Antibody Fv design against a polymerase nucleotidyl transferase domain-containing protein

The target is a polymerase nucleotidyl transferase domain-containing protein from unclassified Bacillota.

Target sequence: MGFRMPRAREREKMLDAALQRFLSGVVSTDVEQVIHFGSHAAGSVNSSSDIDLIVIRPTSLPFVHRADDLVDLFPPGTPVDLLVYTPEEWSHLSANRGFHKQAREEGRVIYDARRRGRASVAEPGGA

Starting Fv, with heavy (H:) and light (L:) chains each numbered sequentially: VH: DVQLQESGPSLVKPSQTLSLTCSVTGDSITDNYVSWIRKFPGNRLEYMGFVYGEDRKYYNPSLKSRISITRDTSKNQYYLDLNSVTTEDTATYYCANYNFAYWGQGTLVTVSA VL: DIVLTQSPATLSVTPGNSVSLSCRASQSVDVFLHWYQQKSHESPRLLIKYADALLSGIPSRFSGSGSGTDFTLSINSVETEDFGMYFCQQTYSSPSTFGGGTKLEIK

Here is the predicted structure of the unmutated complex.
């Protein structure tokens, strides 16, 4: 369970670097929160592991297109799976649906736009 | 809260361009993302398109290149242009905010000779 | 395009009775299925998002269920104000599409 093969260590370093580049780019977007989950977040990387992210942002795009502009924040060819939800969707799904609840409970919030402006910050979005 | 209101002509002749305005009042930037939807006689609803970000657009492919949605953020107005209309474009046209919680009252546009 | 088929096309009910309206998608739309009510001469009113999330201000007699391709809107103890058209909408895939509607009318 805790041991890793040499190729897994190299993959984990690549995934870490790609994730840091993504996080550097996300600060200039309308993204409100990023949740890191799956084997990379758990430190259980094998040679076929991907970066698994839930991204929270306001959007009217159909679900399958919501990540299109965010993929460009990764190095080309990065093995990443992005699931993008609106704040309202995420609030409901993560409270009520098994997958989303588990991702919230077991994942780690690795970006939160509200915490960056922590002082007396008004909520982003809305009217 | 956000309020939306459609305005424009109620009668358009075939082959002309249908031009409508959605005026948005109330609060700001996220709720100012506006979609256009139309309802045909017979209760069929069709999603038309959406403008978002600075210049990104999403259009229903069924409207091909006939549709243009633009906005003037300084006026909180969104514009729908539908070119080369036919009688099949007769419908009630609505604008709605990004999460469809707020809709305008709708404006009936009749395309007739 | 994902086709949403609503059934029945018309549903006649006596106030006080309960009803269920069906929306079936031609492909999976996951949970991205929403329900609207539209009364004559009014704009659509969003009732339920994401299959089962009741919007604030909507009476609790409305509920939704389903995922994937089969979805149901239920109204417990129909009231006279509930008569009108009901539409489902998917926002999973492009283009977003609506069902053909179910007319709920007094029996």
């Amino acid at each position: 369970m805790g041991f890793r093969m040499p190729r897994a260590r190299e993959r984990e370093k690549m995934l870490d670097a790609a994730l840091q580049r993504f996080l550097s780019g996300v600060v200039s977007t309308d993204v409100e929160q990023v949740i890191h989950f799956g084997s990379h977040a758990a430190g259980s990387v094998n040679s076929s592991s991907d970066i698994d992210l839930i991204v929270i942002r306001p959007t009217s795009l159909p679900f399958v297109h919501r990540a299109d502009d965010l993929v460009d924040l990764f190095p080309p060819g990065t093995p990443v799976d992005l699931l993008v939800y609106t704040p309202e969707e995420w609030s409901h799904l993560s409270a009520n649906r098994g997958f989303h609840k588990q991702a919230r409970e077991e994942g780690r919030v690795i970006y939160d736009a509200r915490r960056r402006g922590r002082a007396s910050v008004a909520e982003p979005g809305g009217a | 809260d956000v309020q939306l209101q459609e305005s424009g002509p109620s009668l358009v002749k075939p082959s002309q361009t249908l031009s409508l305005t959605c005026s948005v009042t109330g609060d700001s930037i996220t709720d100012n993302y506006v979609s256009w939807i139309r309802k045909f006689p017979g209760n069929r609803l069709e999603y038309m398109g959406f403008v978002y970000g600075e210049d990104r657009k999403y259009y229903n492919p069924s409207l091909k290149s006939r549709i243009s949605i633009t906005r003037d953020t300084s006026k909180n107005q969104y514009y729908l242009d539908l070119n080369s209309v036919t009688t099949e474009d007769t419908a009630t046209y609505y604008c709605a905010n990004y999460n469809f919680a707020y809709w305008g009252q709708g404006t009936l546009v009749t395309v007739s000779a | 395009d994902i086709v949403l088929t609503q059934s029945p096309a018309t549903l006649s009910v006596t106030p006080g009775n309960s009803v269920s309206l069906s929306c079936r998608a031609s492909q999976s739309v996951d949970v991205f299925l929403h329900w609207y009510q539209q009364k004559s001469h009014e704009s659509p009113r969003l009732l339920i998002k994401y299959a089962d999330a009741l919007l604030s201000g909507i009476p609790s007699r409305f509920s939704g269920s389903g995922s994937g391709t089969d979805f149901t809107l239920s109204i417990n103890s129909v009231e006279t104000e509930d008569f009108g058209m009901y539409f489902c909408q998917q926002t999973y895939s492009s283009p977003s599409t609506f069902g053909g509607g179910t007319k709920l009318e007094i029996k």

All structures and binding effects here are computed and would need confirming by experiment.

The first mutant combines L:A53F and L:S94L, and predicted binding deteriorates relative to the starting design, our initial reference. L:A53 sits against the target's H92, while L:S94 grazes P62 and H65 (unprefixed residues are the target's). Both replacements add bulk, but the mutant has no reliable pose to show whether either causes crowding.

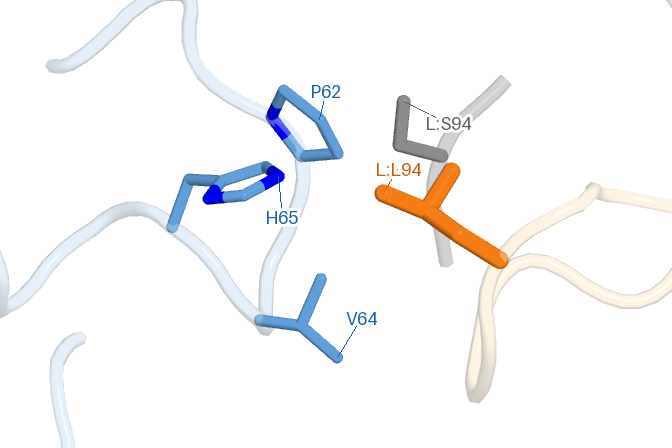
L:S94L near P62, V64 and H65, with the old side chain gray, the new one orange and target residues blue. In every panel, a dashed line is a polar contact in that particular model; the text goes by what most predictions agree on, which may be fewer bonds.

With H:N99Y and L:T91V installed, the Fv is predicted to be an inferior binder. H:N99, in CDR-H3, only brushes S60 and E88, and L:T91, in CDR-L3, forms a backbone hydrogen bond with F63. The mutant cannot be placed with confidence, so the cause is unclear.

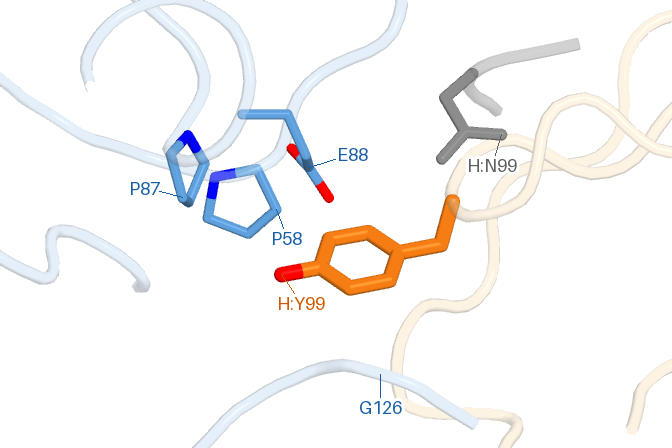
H:N99Y overlaid on the reference pose, near P58, P87 and E88.

Predicted binding under H:Y33D and L:F32W is improved. In CDR-H1, the tyrosine has no steady contact, whereas aspartate hydrogen-bonds to S60. In CDR-L1, tryptophan keeps the phenylalanine's packing against F63 and Y85, and its larger ring also reaches E89. Either gain could account for the result. This mutant becomes the reference.

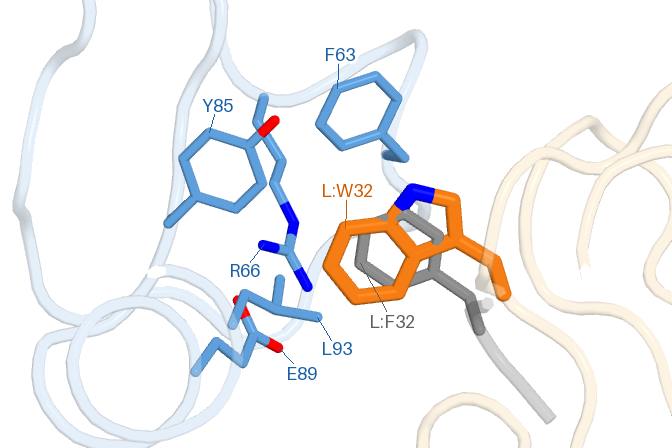
L:F32W among F63, R66, Y85, E89 and L93.

If the binder takes H:Y98F and L:V31H, its complex is expected to form much less readily. In the reference, H:Y98 rests on S60 and L:V31 on L93 and R97. One change removes a hydroxyl, and the other puts a larger, polar ring near an arginine. With no dependable pose, their effects cannot be separated.

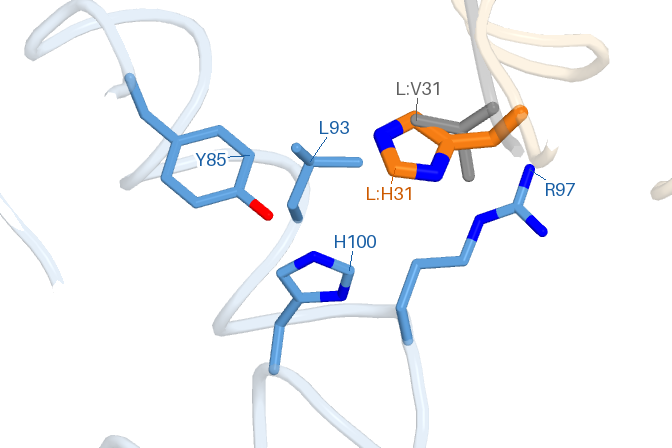
L:V31H beside Y85, L93, R97 and H100.

For L:S94Y alone, predicted binding deteriorates sharply. The serine, in CDR-L3, hydrogen-bonds to H65 in the current reference. No convincing pose emerges with tyrosine, whose long, rigid side chain may not fit here.

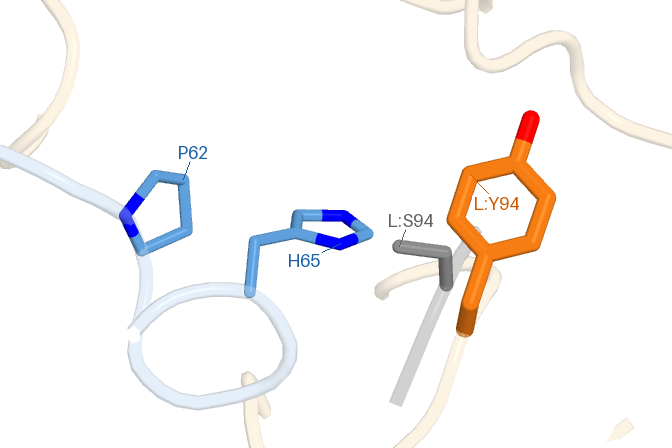
L:S94Y beside P62 and H65.

H:Y98S makes the Fv a superior binder in the predictions. The tyrosine in CDR-H3 lies against S60, while serine makes only a glancing contact. Lighter contact does not itself explain the gain, but the aromatic ring is evidently dispensable. The change is carried into the reference.

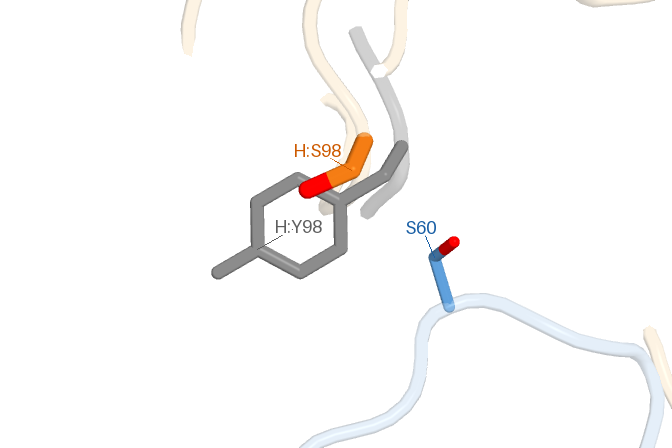
H:Y98S next to S60.

Modelled binding under L:S94D is severely impaired. Aspartate gives up the serine's hydrogen bond to H65 and lies against V64, a poor partner for a charged group. The pose shifts, and although L:Y50 gains contact with H92, the H:D33 bond to S60, the L:W32 contact with E89 and the L:T91 backbone bond to F63 all disappear. A local mismatch thus seems to disturb both chains.

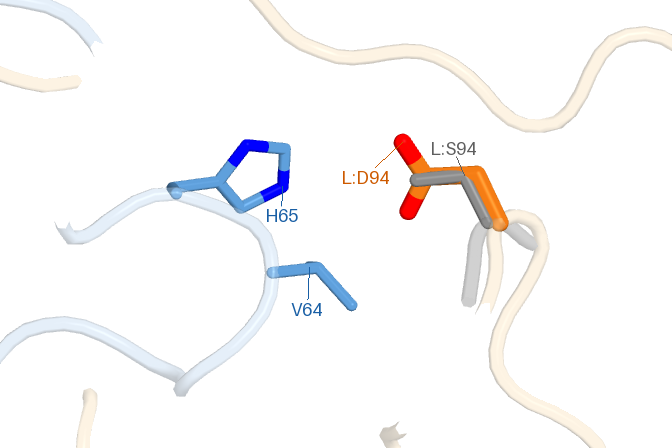
L:S94D near V64 and H65, with the old binder overlaid on the new pose.

With H:Y52F and L:V31P, the complex is expected to form less readily. H:F52, in CDR-H2, rests on L61 just as the tyrosine does. L:P31 settles against L93, where valine now only skims L93 and R97. Nearby, L:D30 gains a salt bridge to R97, and L:Y50 gains packing on H92 and a backbone hydrogen bond to R97. However, the framework loses the L:K49 salt bridge to E88 and the L:G66 backbone bond to R97. The new contacts apparently do not make up for these losses.

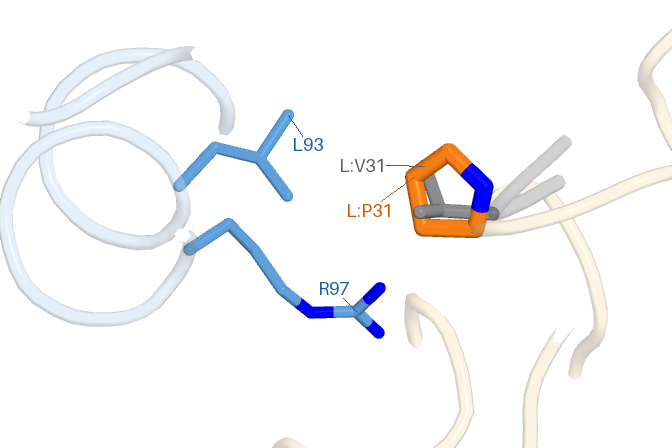
L:V31P beside L93 and R97.

Pairing H:Y52F with L:Y50H brings a steep drop in predicted binding, and no trustworthy pose. In the reference, H:Y52 contacts L61, and L:Y50, in CDR-L2, lies against E89. Since H:F52 keeps its contact in the previous mutant, suspicion falls on the smaller, more polar histidine, though neither change is tested alone.

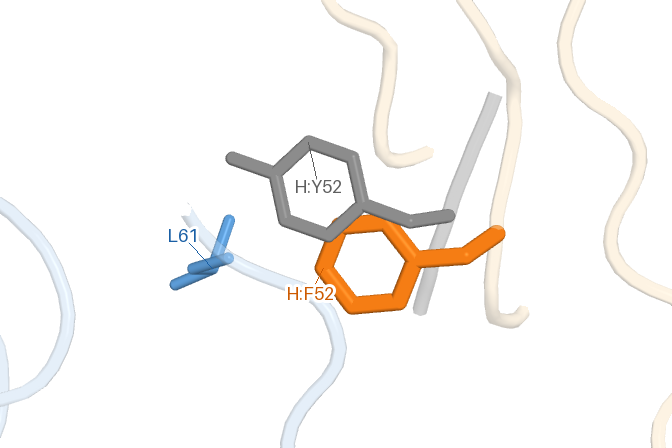
H:Y52F overlaid on the reference pose, next to L61.

With H:D33Y and L:W32F installed, the Fv is predicted to be a far inferior binder. These changes restore the starting residues while keeping H:S98. H:Y33 trades the aspartate's hydrogen bond for one to the S60 backbone and packs there, and L:F32 touches F63, Y85 and E89 as tryptophan does. Such similar contacts do little to explain the drop, but it reinforces the value of H:D33 and L:W32 as a pair.

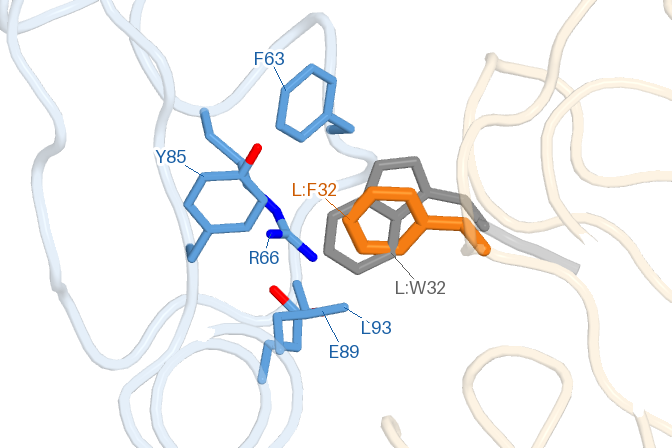
L:W32F among F63, R66, Y85, E89 and L93.

Computed binding under H:D33E and L:D52H is greatly impaired. Glutamate lengthens the side chain that bonds to S60. Histidine removes the CDR-L2 carboxylate that hydrogen-bonds to H92 and forms a salt bridge with R97. Either could be costly, and the pose is too uncertain to tell.

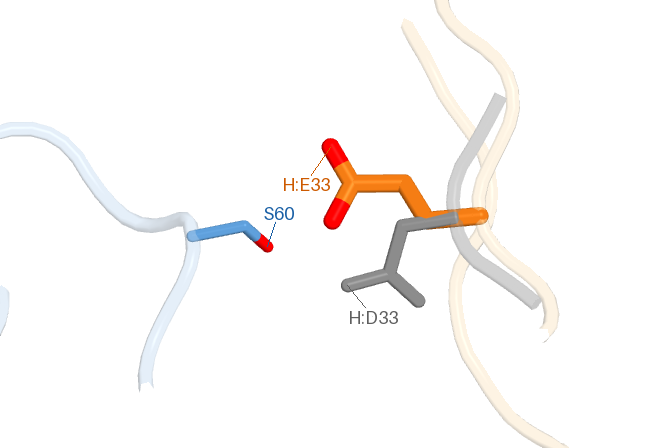
H:D33E overlaid on the reference pose, next to S60.

If the binder undergoes L:Y50W and L:Y92T, its complex is expected to form far less readily. L:W50 extends the tyrosine's contact with E89 to E88 and H92. In CDR-L3, however, L:Y92 packs against F63 and V64 and makes backbone hydrogen bonds with both, while threonine hardly reaches them. Losing this hold is the likelier cause, although the tryptophan may contribute.

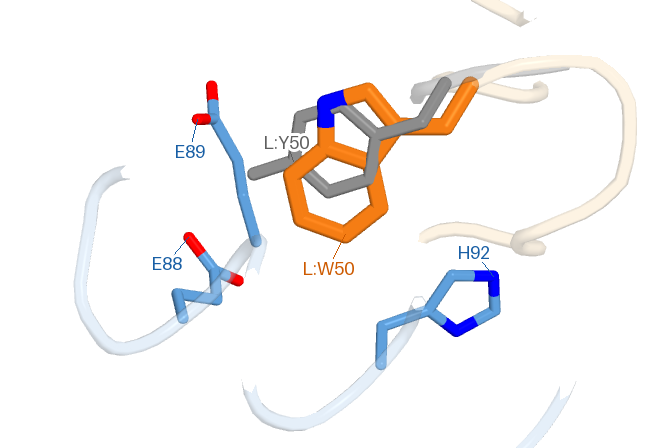
L:Y50W against E88, E89 and H92.

The takeaway for L:D52T is that predicted binding deteriorates badly, leaving no credible pose. Threonine is short and neutral, so it cannot replace the aspartate's salt bridge to R97 and may also miss the bond to H92. This single change suggests that the carboxylate is an anchor, consistent with the mutant carrying L:D52H.

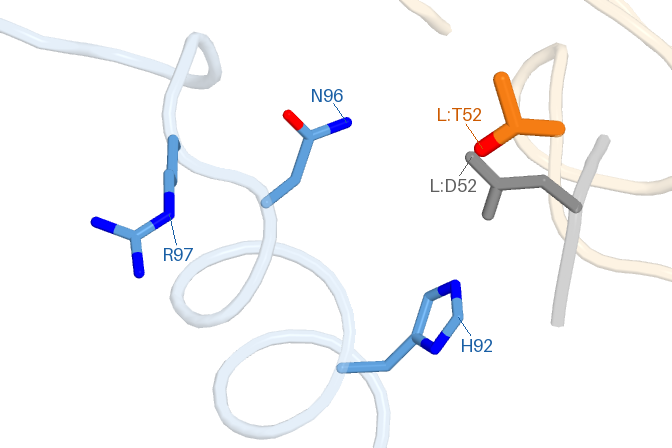
L:D52T near H92, N96 and R97.

L:V31Y with L:Y92N yields a much inferior binder in the predictions. A large ring replaces the valine at the edge of L93 and R97, while a small amide replaces the ring covering F63 and V64. Crowding and lost hydrophobic packing are both plausible, but no settled pose distinguishes them.

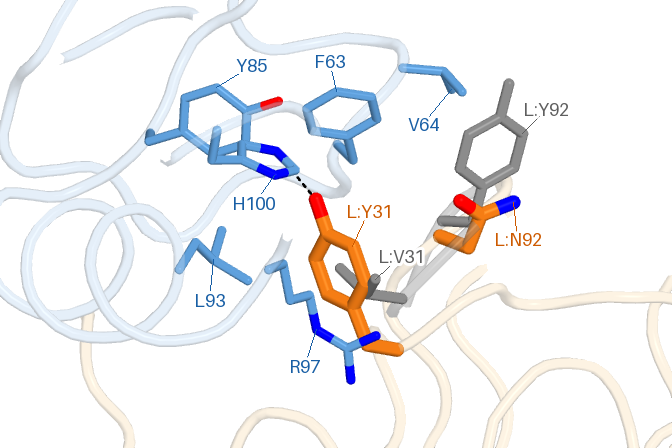
L:V31Y and L:Y92N with F63, V64, Y85, L93, R97 and H100.

Under L:A53K, modelled binding is strongly impaired and the pose is unresolved. The alanine, in CDR-L2, fits against H92. Lysine adds length and a positive charge next to the L:D52 salt bridge. Taken with the mutant carrying L:A53F, this suggests there is little room here.

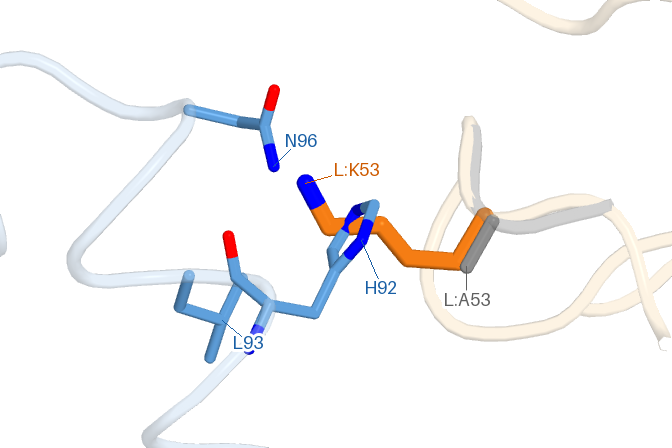
L:A53K overlaid on the reference pose, near H92, L93 and N96.

If the binder takes L:T91V and L:S94L, its complex is expected to form much more readily. L:V91 keeps the threonine's backbone bond to F63. L:L94 replaces the serine's hydrogen bond to H65 with a backbone one and packs against P62 and H65, while L:Y50 gains contact with H92. Leucine may fill this spot without the charge of aspartate or the bulk of tyrosine, though the credit belongs to the pair. Both changes appear earlier in poorer mutants, with other partners and on the starting design, so a losing pair does not rule out its members. Both are kept.

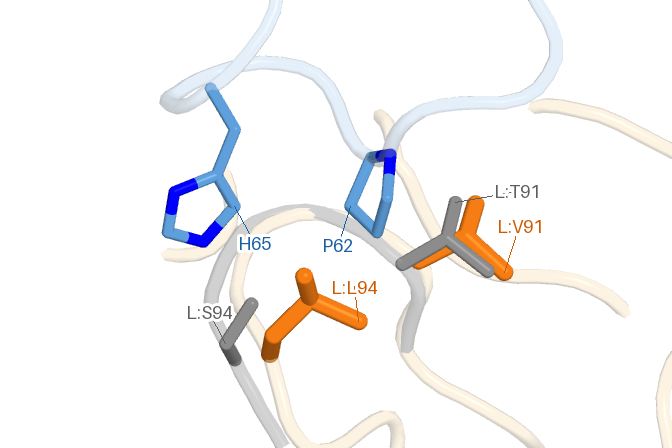
L:S94L and L:T91V with P62 and H65.

This mutant is the best design overall, with a confidently modelled interface and far better predicted binding than the start. It carries H:Y33D, H:Y98S, L:F32W, L:T91V and L:S94L.

Final sequence: VH: DVQLQESGPSLVKPSQTLSLTCSVTGDSITDNDVSWIRKFPGNRLEYMGFVYGEDRKYYNPSLKSRISITRDTSKNQYYLDLNSVTTEDTATYYCANSNFAYWGQGTLVTVSA VL: DIVLTQSPATLSVTPGNSVSLSCRASQSVDVWLHWYQQKSHESPRLLIKYADALLSGIPSRFSGSGSGTDFTLSINSVETEDFGMYFCQQVYSLPSTFGGGTKLEIK

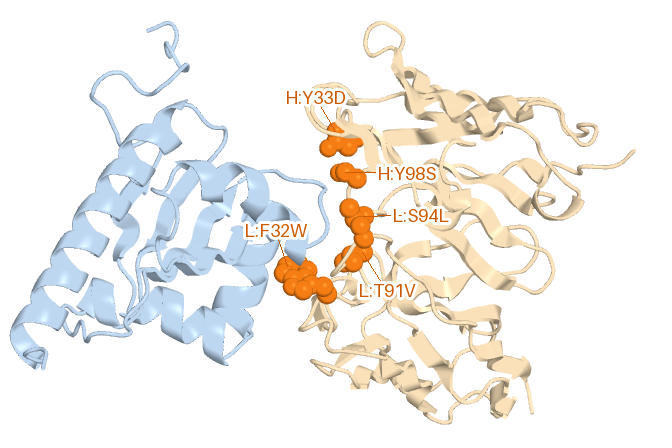
The final complex, with the target pale blue, the binder pale orange and side chains that differ from the start as orange spheres.

The predictions favor a binder that grips the target from S60 to H65 with backbone hydrogen bonds and nonpolar packing. L:V91 and L:Y92 supply backbone bonds, the L:Y92 ring covers F63 and V64, and L:L94 lies against P62 and H65. The heavy chain offers short, polar H:D33 and H:S98 to S60, and aromatic H:F50 and H:Y52 to L61.

Across F63, Y85, E89 and L93, the predictions favor the broad ring of L:W32. Around H92 and R97 they favor acidic L:D52, flanked by aromatic L:Y50 and small L:A53 and L:V31, with the framework contacts from L:K49 to E88 and L:G66 to R97 intact. They disfavor removing the L:D52 carboxylate, lysine at L:53, and aspartate or tyrosine at L:94. On weaker evidence from paired changes, they also disfavor shrinking L:Y92 or placing rings at L:31 or L:53.